Our target is the hydrogenase maturation nickel metallochaperone HypA, from Candidatus Desantisbacteria.

Target sequence, possibly one domain of the protein: MHESGIVKGILKKVIAEAQSNQAKKVLKIKLKAGSFEMLTSEHLQYHFSLLSKGSIAEDALIELEEFPGSGITIETLEVE

Starting antibody Fv, with heavy chain (HC) and light chain (LC) each numbered sequentially: VH: QVQLKQSGPGLVQPSQSLSITCTVSGFSLTGYHVHWVRQSPGKGLEWLGVIEVDGDRSYNTPFTSRLSINKDNSKSQVFFKMNSLQSNDTAIYYCARSDHDQPYVFDYWGQGTLVTVSA VL: DILLTQSPVILSVSPGERVSFSCRASQSIRDDLHWYQQRTNGSPRLLIKYEFIPMSGIPSRFSGSGSGTDFTLSINSVESEDIADYYCQQSYSDPATFGAGTKLELK

Predicted structure:
């Protein structure tokens, strides 16, 4: 599914960043996504919650900011 | 806390049966599958079978004729029975759980039960 | 059944060194590869699921990479508590199968 493939890519980047900062848990992920990606925060949150169960990113809140265009970037990552 | 506690170690005579009870706490058997895995010097870690959240069972092919897995959801117990043991069945037997959405990802394991089949 | 080949059989390193464990599958298993730690007299402990996702409570020095047929577990600075056997396991195809393990020991 394209949402689960996108979520996997996001989670790879999130975990790499969290590990490089020796974080113990990921709390919030702020994303910027182009409107052409046709993503909603609800669908992203659903797929993210499934994949991240039991991991350092479990229950992390996904916040999505749309802009006109394409692409997805991680704007900020909140960790503890 | 998630725990899987297994009944104690066993000495088994050849051709007899093995029974192990896995008692779980901190989660419901309606949300998680329970698997059985054994570890032996000759074959290493070997998946034996599963009882799923809905009670369906799957067994690894070599064991289909002699393995039986049952559970009682209300008692939080899973029952493992294997018949016709031989000396090469000597191993540590584990129960392990998986989330129903991530079958075959074994996130918590019991403490293991050493089973010795006498010669 | 899918064969997982782990190498080397034994890794002998000094504290603080980086170490890598190899797991190779007999066919593509996508990212359905999981890593376990087993200390002496202990049960297996899930470290990393789906190739790269560390479980809660796993130290950040552990990481996983790879895809398809070639997978790597890394510890970027080995500590004495990391002395254990390490196993890979695939969940791509029934039956689930495990590698034979790699033993980590400290000099």
């Amino acid at each position: 599914m394209h949402e689960s493939g996108i979520v996997k890519g996001i989670l790879k980047k999130v975990i790499a960043e969290a590990q490089s900062n020796q974080a113990k848990k990921v709390l919030k992920i702020k994303l910027k996504a182009g409107s052409f990606e046709m993503l909603t925060s609800e669908h992203l949150q659903y797929h993210f919650s499934l994949l991240s169960k039991g991991s350092i990113a479990e229950d992390a809140l996904i916040e999505l900011e749309e802009f006109p265009g394409s692409g997805i970037t991680i704007e900020t990552l909140e960790v503890e | 806390q998630v725990q899987l506690k297994q009944s104690g170690p066993g000495l088994v005579q050849p051709s007899q049966s093995l029974s192990i009870t896995c008692t779980v706490s901190g989660f419901s058997l309606t949300g998680y599958h329970v698997h059985w895995v054994r570890q032996s010097p000759g074959k290493g870690l070997e998946w034996l079978g599963v009882i799923e959240v809905d009670g369906d069972r799957s067994y690894n092919t070599p064991f289909t004729s002699r393995l039986s897995i049952n559970k009682d959801n209300s008692k939080s117990q899973v029952f493992f029975k294997m018949n016709s043991l031989q000396s090469n069945d000597t191993a540590i037997y584990y129960c392990a759980r998986s989330d129903h959405d991530q079958p075959y990802v074994f996130d918590y394991w019991g403490q293991g039960t050493l089973v010795t089949v006498s010669a | 059944d899918i064969l997982l080949t782990q190498s080397p059989v034994i890794l002998s390193v000094s504290p603080g060194e980086r170490v890598s464990f190899s797991c190779r599958a007999s066919q593509s298993i996508r990212d359905d590869l999981h890593w376990y730690q087993q200390r002496t007299n202990g049960s297996p402990r899930l470290l990393i699921k789906y190739e790269f996702i560390p479980m809660s409570g796993i130290p950040s020095r552990f990481s996983g990479s790879g895809s398809g047929t070639d997978f790597t577990l890394s510890i970027n600075s080995v500590e004495s508590e990391d002395i254990a056997d390490y196993y890979c396991q695939q969940s791509y195809s029934d039956p689930a199968t495990f590698g034979a393990g790699t033993k980590l020991e400290l000099k």

Every structure and outcome you will meet here is a model's prediction, and none is a laboratory measurement.

## Candidate 1: HC Asp101Asn

We begin in CDR-H3 with HC Asp101Asn, and predicted affinity is higher than for the starting design. The aspartate forms a salt bridge with target Lys53, whereas the neutral asparagine only grazes target Leu50. Why would giving up a salt bridge help? HC Asp99 already pairs with that lysine, so another negative charge nearby may cost more than it returns. This candidate becomes the incumbent, the design we build on and compare against.

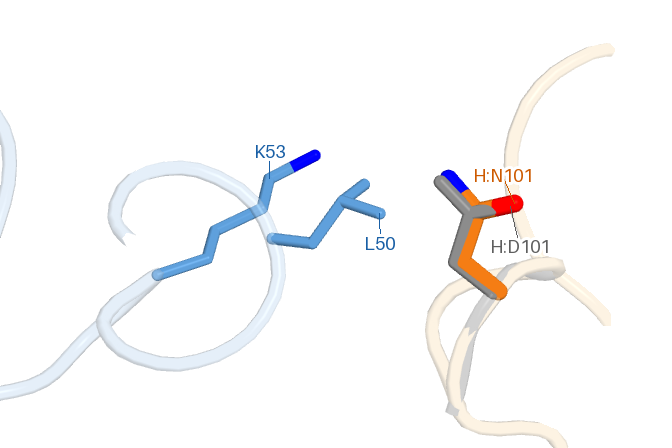
HC Asp101Asn, with the old side chain in gray, the new one in orange, and target Leu50 and Lys53 in blue. The close-ups each come from a single predicted structure, whose polar contacts are dashed; the text follows the consensus of the predictions, so the two can differ.

## Candidate 2: LC Tyr50Asn

Over in CDR-L2, LC Tyr50Asn makes predicted binding weaker. The tyrosine only brushes target Leu51, yet with asparagine the model cannot place the antibody reliably. So faint a contact does not readily explain the loss. We keep the tyrosine.

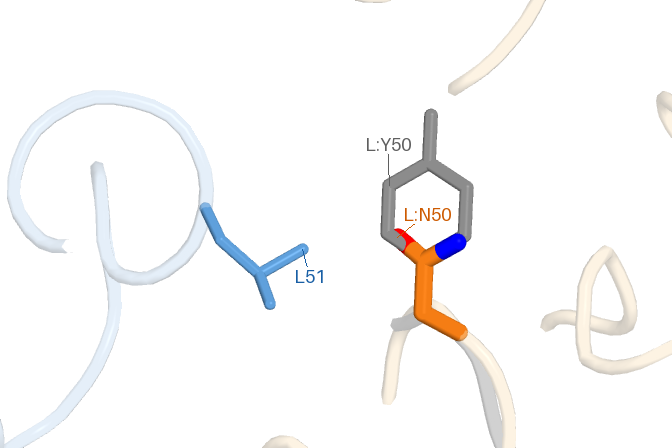
LC Tyr50Asn beside target Leu51.

## Candidate 3: LC Met55Ser

Further along that loop we try LC Met55Ser, and computed binding goes down sharply. Methionine lies against target Gly54, and with serine no dependable complex emerges. Glycine leaves its backbone exposed, and a long, flexible side chain can plausibly cover that surface where a short, polar one cannot. Methionine stays.

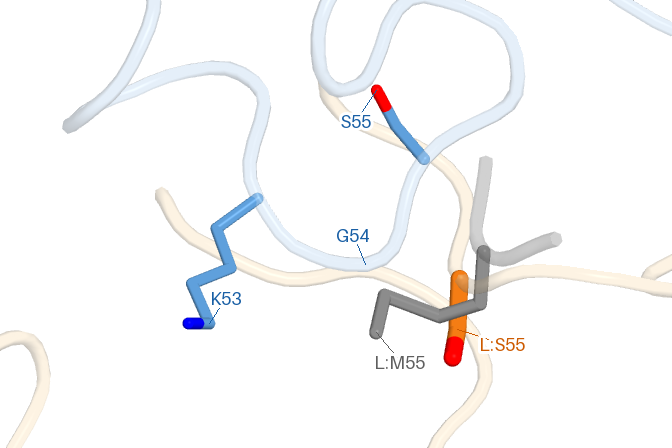
LC Met55Ser with target Lys53, Gly54 and Ser55.

## Candidate 4: LC Pro54Tyr

With LC Pro54Tyr, also in CDR-L2, the antibody is far less likely to bind, by the model. Proline rests on target Ile15, while its backbone hydrogen-bonds to the backbone of target Ile56. Tyrosine leaves the docking uncertain. Proline's ring restricts the main chain, so we may be losing the shape that lines up this bond. The incumbent stands.

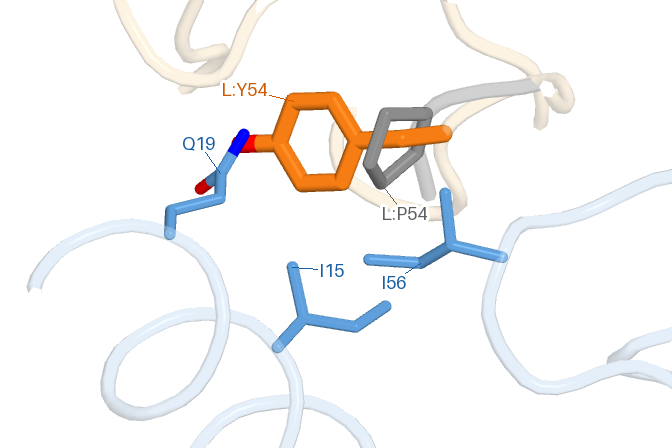
LC Pro54Tyr laid onto the incumbent's pose, with target Ile15, Gln19 and Ile56.

## Candidate 5: HC Glu52Phe

Now to CDR-H2, where HC Glu52Phe leaves predicted affinity about the same. Trading an acid for an aromatic ring is a big chemical change, but neither residue makes lasting contact with the target, which probably explains the indifference. We do not carry it forward.

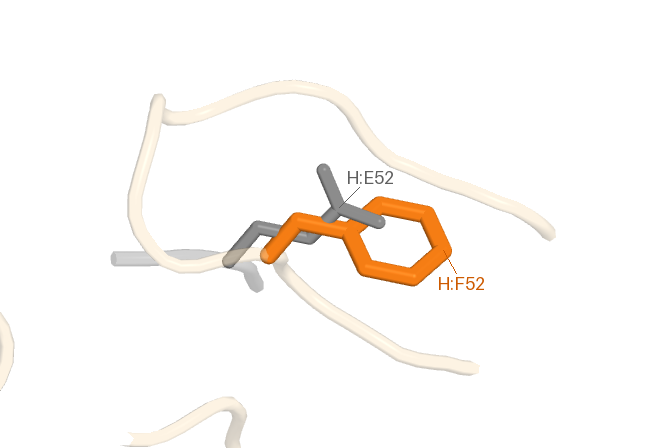
HC Glu52Phe, with no target residue near enough to draw.

## Candidate 6: LC Phe52Tyr

Back in CDR-L2, LC Phe52Tyr adds a single hydroxyl, and predicted binding is much weaker. Phenylalanine sits against Leu11, Lys12 and Ile15 on a target helix; with tyrosine, the model finds no convincing arrangement. Those side chains, including the lysine's carbon stem, offer a greasy surface, where a hydroxyl may be crowded or lack a hydrogen-bond partner. We retain phenylalanine.

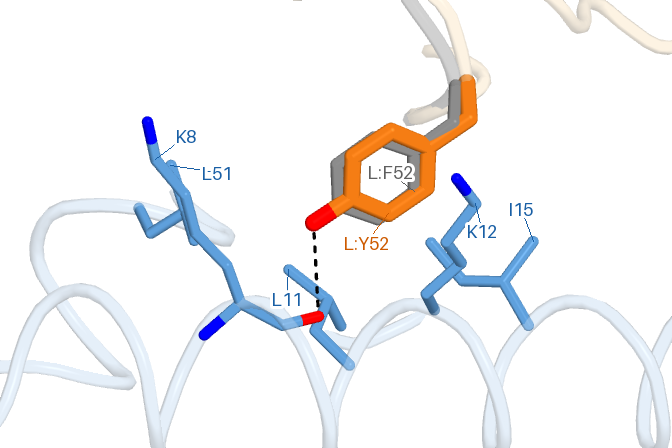
LC Phe52Tyr among target Lys8, Leu11, Lys12, Ile15 and Leu51.

## Candidate 7: LC Pro54Gly

What about LC Pro54Gly? Predicted affinity is far lower. Glycine has no side chain to lay on target Ile15, and although it could still make the backbone bond to target Ile56, the model no longer settles on a complex. A large replacement and a tiny one have now both lost, suggesting that proline's particular shape and stiffness matter. Proline remains.

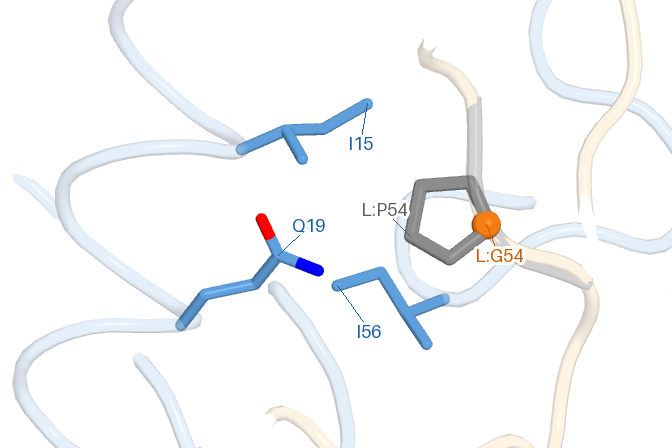
LC Pro54Gly superimposed on the incumbent's pose, with target Ile15, Gln19 and Ile56.

## Candidate 8: LC Asp31Gln

In CDR-L1, LC Asp31Gln sends computed binding steeply down. Aspartate both touches target Lys8 and forms a salt bridge with it, while the glutamine variant has no trustworthy placement. Glutamine is neutral and also longer, so either lost charge or poorer fit could be responsible. The incumbent is unchanged.

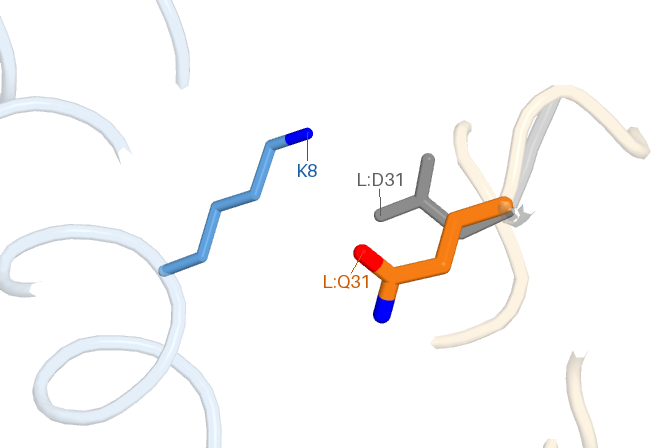
LC Asp31Gln next to target Lys8.

## Candidate 9: HC Asp99Ser

Returning to CDR-H3, HC Asp99Ser makes the antibody less likely to bind, by the model. Aspartate lies against target Lys53 and pairs with its charge; serine has no consistent contact with the target. With HC position 101 already neutral, we have probably removed the acid that this lysine relies on. We keep HC Asp99.

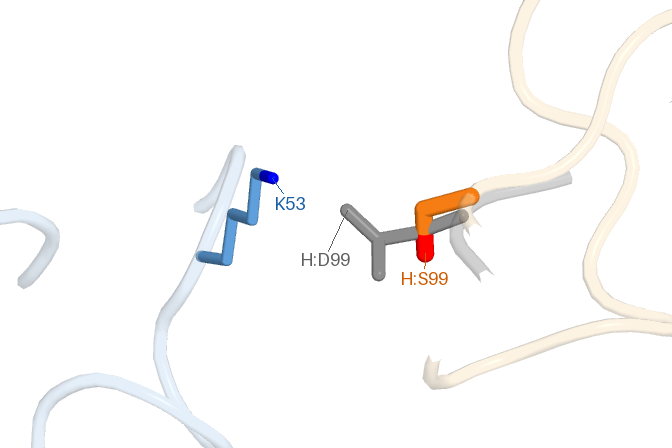
HC Asp99Ser and target Lys53.

## Candidate 10: HC Asp99Gln, LC Glu51Trp, LC Met55Ser

Here we combine HC Asp99Gln in CDR-H3 with LC Glu51Trp and LC Met55Ser in CDR-L2, and predicted binding is far weaker. In the incumbent, HC Asp99 pairs with target Lys53, LC Glu51 pairs with target Lys12, and LC Met55 covers target Gly54. The variant cannot be docked with confidence. LC Met55Ser was very damaging alone, so we cannot tell what losing the acids adds. We discard the set.

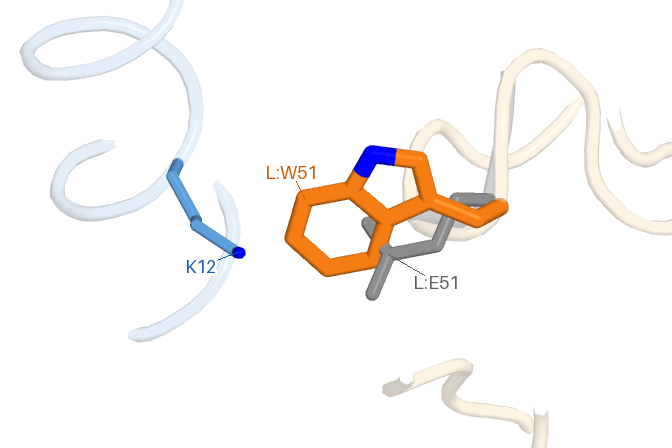
LC Glu51Trp laid onto the incumbent's pose, with target Lys12.

## Candidate 11: LC Ile53Leu

Next comes LC Ile53Leu in CDR-L2, and computed binding goes up sharply. Isoleucine nestles against target Leu11, Ile15 and Leu51. Leucine keeps all of these and also reaches target Ser55, while LC Asp31 gains a salt bridge with target Lys12. The two side chains are isomers, with leucine branching one carbon farther from the backbone, and that shape seems to seat the loop better between the target's helices. This is our new incumbent.

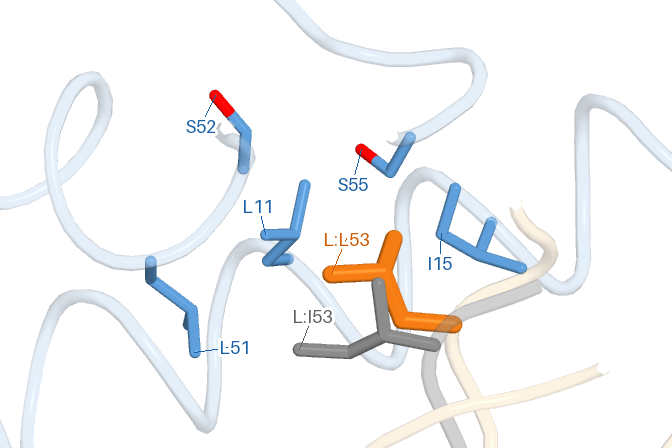
LC Ile53Leu among target Leu11, Ile15, Leu51, Ser52 and Ser55.

## Candidate 12: LC Asp32Tyr, LC Phe52Ala, LC Leu53Met

Take LC Asp32Tyr in CDR-L1 together with LC Phe52Ala and LC Leu53Met in CDR-L2: predicted affinity is much lower. LC Asp32 only skims target Lys8, but LC Phe52 and Leu53 together cover the hydrophobic patch around target Leu11, Ile15 and Leu51. After the mutations, the binding mode is unresolved. Losing the aromatic ring is a reasonable suspect, though nothing here isolates it. The incumbent holds.

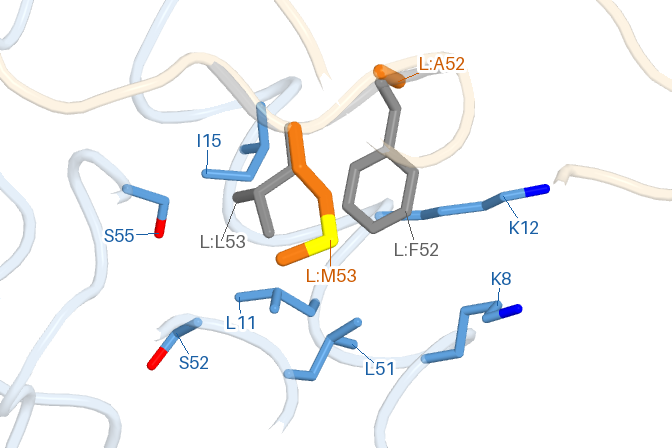
LC Leu53Met and LC Phe52Ala overlaid on the incumbent's pose, with target Lys8, Leu11, Lys12, Ile15, Leu51, Ser52 and Ser55.

## Candidate 13: HC Glu52Arg, HC Pro103Ile, LC Arg30Asp

With HC Glu52Arg in CDR-H2, HC Pro103Ile in CDR-H3 and LC Arg30Asp in CDR-L1, predicted binding is stronger. None of these positions holds a steady contact with the target before or after, so contacts do not explain the gain. A more negative CDR-L1 might suit the target's lysines, or CDR-H3 might shift, but we cannot credit any one mutation. All three pass into the new incumbent.

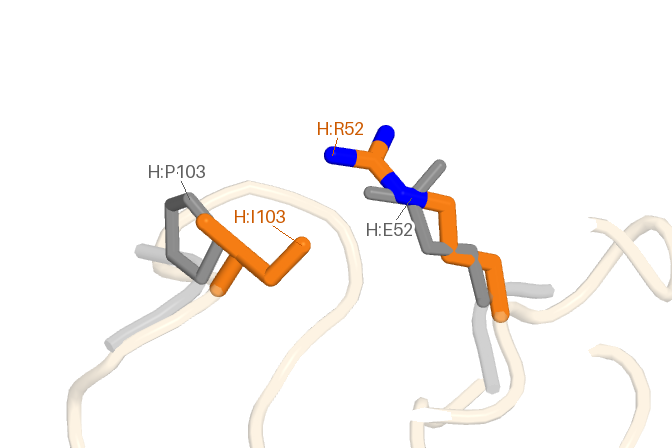
HC Glu52Arg and HC Pro103Ile, with no target residue close enough to show.

## Candidate 14: LC Tyr50Leu, LC Phe52His, LC Pro54Arg

Within CDR-L2, LC Tyr50Leu, LC Phe52His and LC Pro54Arg together make the antibody much less likely to bind, by the model. The tyrosine by now rests on target Leu51, which leucine scarcely reaches. Phenylalanine spans target Lys8, Leu11, Lys12 and Ile15, whereas histidine just grazes the last two. Arginine preserves proline's packing and backbone bond with target Ile56 and adds hydrogen bonds to target Gln19 and the backbone of target Ala23, but gives up target Ile15.

The effects spread. LC Leu53 loses target Leu51, and HC Gln102 loses its hydrogen bond to the backbone of target Leu50. Target Gln19 trades a bond to the backbone of LC Phe62 for one to that of LC Ser60, and also meets LC Ser63. New polar contacts apparently cannot repay the lost hydrophobic packing, and we keep none of these mutations.

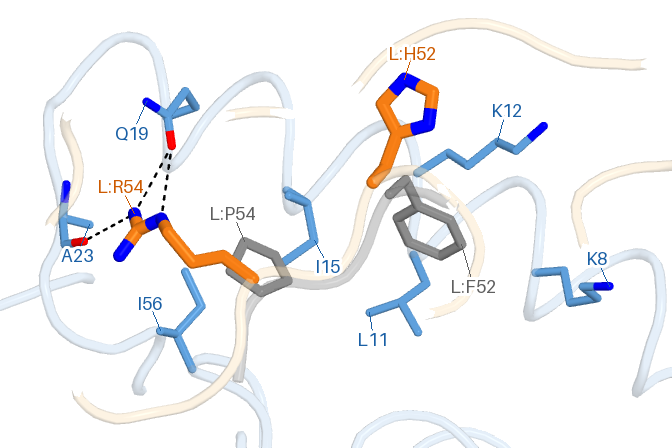
LC Pro54Arg and LC Phe52His with target Lys8, Leu11, Lys12, Ile15, Gln19, Ala23 and Ile56.

## Candidate 15: LC Asp31Ser, LC Tyr50Asn, LC Asp94Ser

Now we change each light-chain CDR, with LC Asp31Ser, LC Tyr50Asn and LC Asp94Ser, and computed binding is essentially level. LC Ser31 gives up the salt bridge to target Lys12, but still touches target Lys8 and hydrogen-bonds to it, and LC Asp30 gains a salt bridge to that same Lys8. LC Asn50 lies against target Leu51, as tyrosine did. LC position 94 has no lasting contact either way, and HC Gln102 loses its bond to target Leu50.

Remember that LC Tyr50Asn alone hurt earlier, as did glutamine at LC position 31. Gains may offset losses here, or the incumbent may have become more forgiving. With no clear advantage, we leave it as it is.

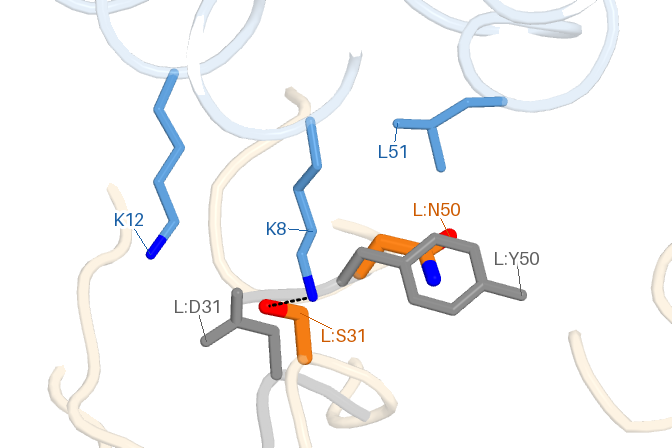
LC Asp31Ser and LC Tyr50Asn with target Lys8, Lys12 and Leu51.

## Candidate 16: LC Leu53Ile

LC Leu53Ile restores the original CDR-L2 residue, and predicted affinity is far lower. Isoleucine still meets target Leu11, Ile15 and Leu51, but the contact with target Ser55 disappears. We have now seen this swap alone in both directions, which supports the idea that the position of the branch governs the fit. Leucine stays.

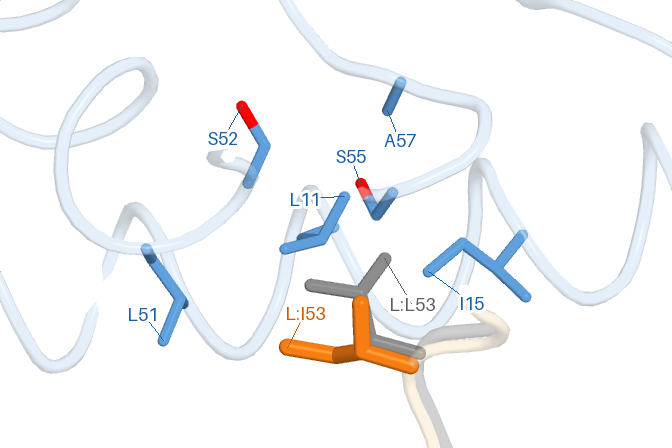
LC Leu53Ile among target Leu11, Ile15, Leu51, Ser52, Ser55 and Ala57.

## What this target wants

Our best design overall is candidate 13: VH: QVQLKQSGPGLVQPSQSLSITCTVSGFSLTGYHVHWVRQSPGKGLEWLGVIRVDGDRSYNTPFTSRLSINKDNSKSQVFFKMNSLQSNDTAIYYCARSDHNQIYVFDYWGQGTLVTVSA VL: DILLTQSPVILSVSPGERVSFSCRASQSIDDDLHWYQQRTNGSPRLLIKYEFLPMSGIPSRFSGSGSGTDFTLSINSVESEDIADYYCQQSYSDPATFGAGTKLELK

It carries HC Glu52Arg, HC Asp101Asn, HC Pro103Ile, LC Arg30Asp and LC Ile53Leu. Its predicted binding is far stronger than that of the starting design, although the model is only moderately confident of the interface.

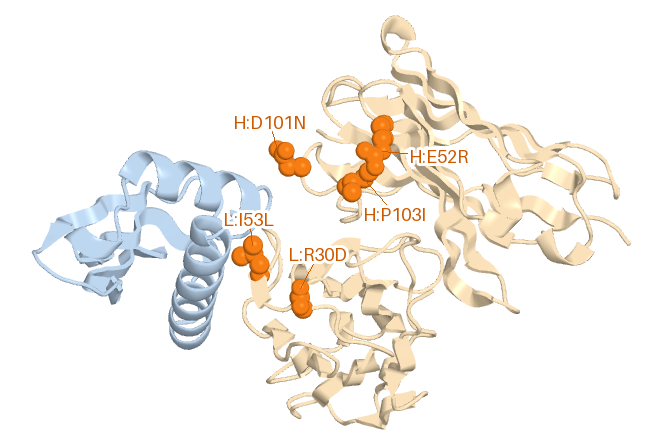
The whole final complex, with the target in pale blue, the antibody in pale orange, and side chains that differ from the start as orange spheres.

So what should you take away? The predictions favor a closely fitted, hydrophobic CDR-L2 against target Leu11, Ile15 and Leu51. That means phenylalanine at LC 52, leucine at LC 53 and proline at LC 54, followed by methionine at LC 55 over target Gly54. Backbone hydrogen bonds from LC Pro54 and Ser56 to target Ile56 and Gly54 align this stretch with the target's loop. The framework joins in, with LC Lys49 bonding to the backbone of target Leu51 and Lys53, though no candidate tests it.

Around that core, the model favors acidic or short polar partners for the target's lysines. HC Asp99 pairs with target Lys53, while HC 101 does better as neutral asparagine. LC Asp31 and Glu51 pair with target Lys12, although the glutamate is never tested alone. Serine at LC 31 and asparagine at LC 50 are tolerated in one combination, so aspartate and tyrosine remain the better-supported choices.

Finally, the predictions argue against adding a hydroxyl at LC 52, returning to isoleucine at LC 53, replacing the proline at LC 54, putting glutamine at LC 31, or trimming LC 55 or HC 99 to serine. On this surface, they favor preserving the hydrophobic fit over collecting extra hydrogen bonds.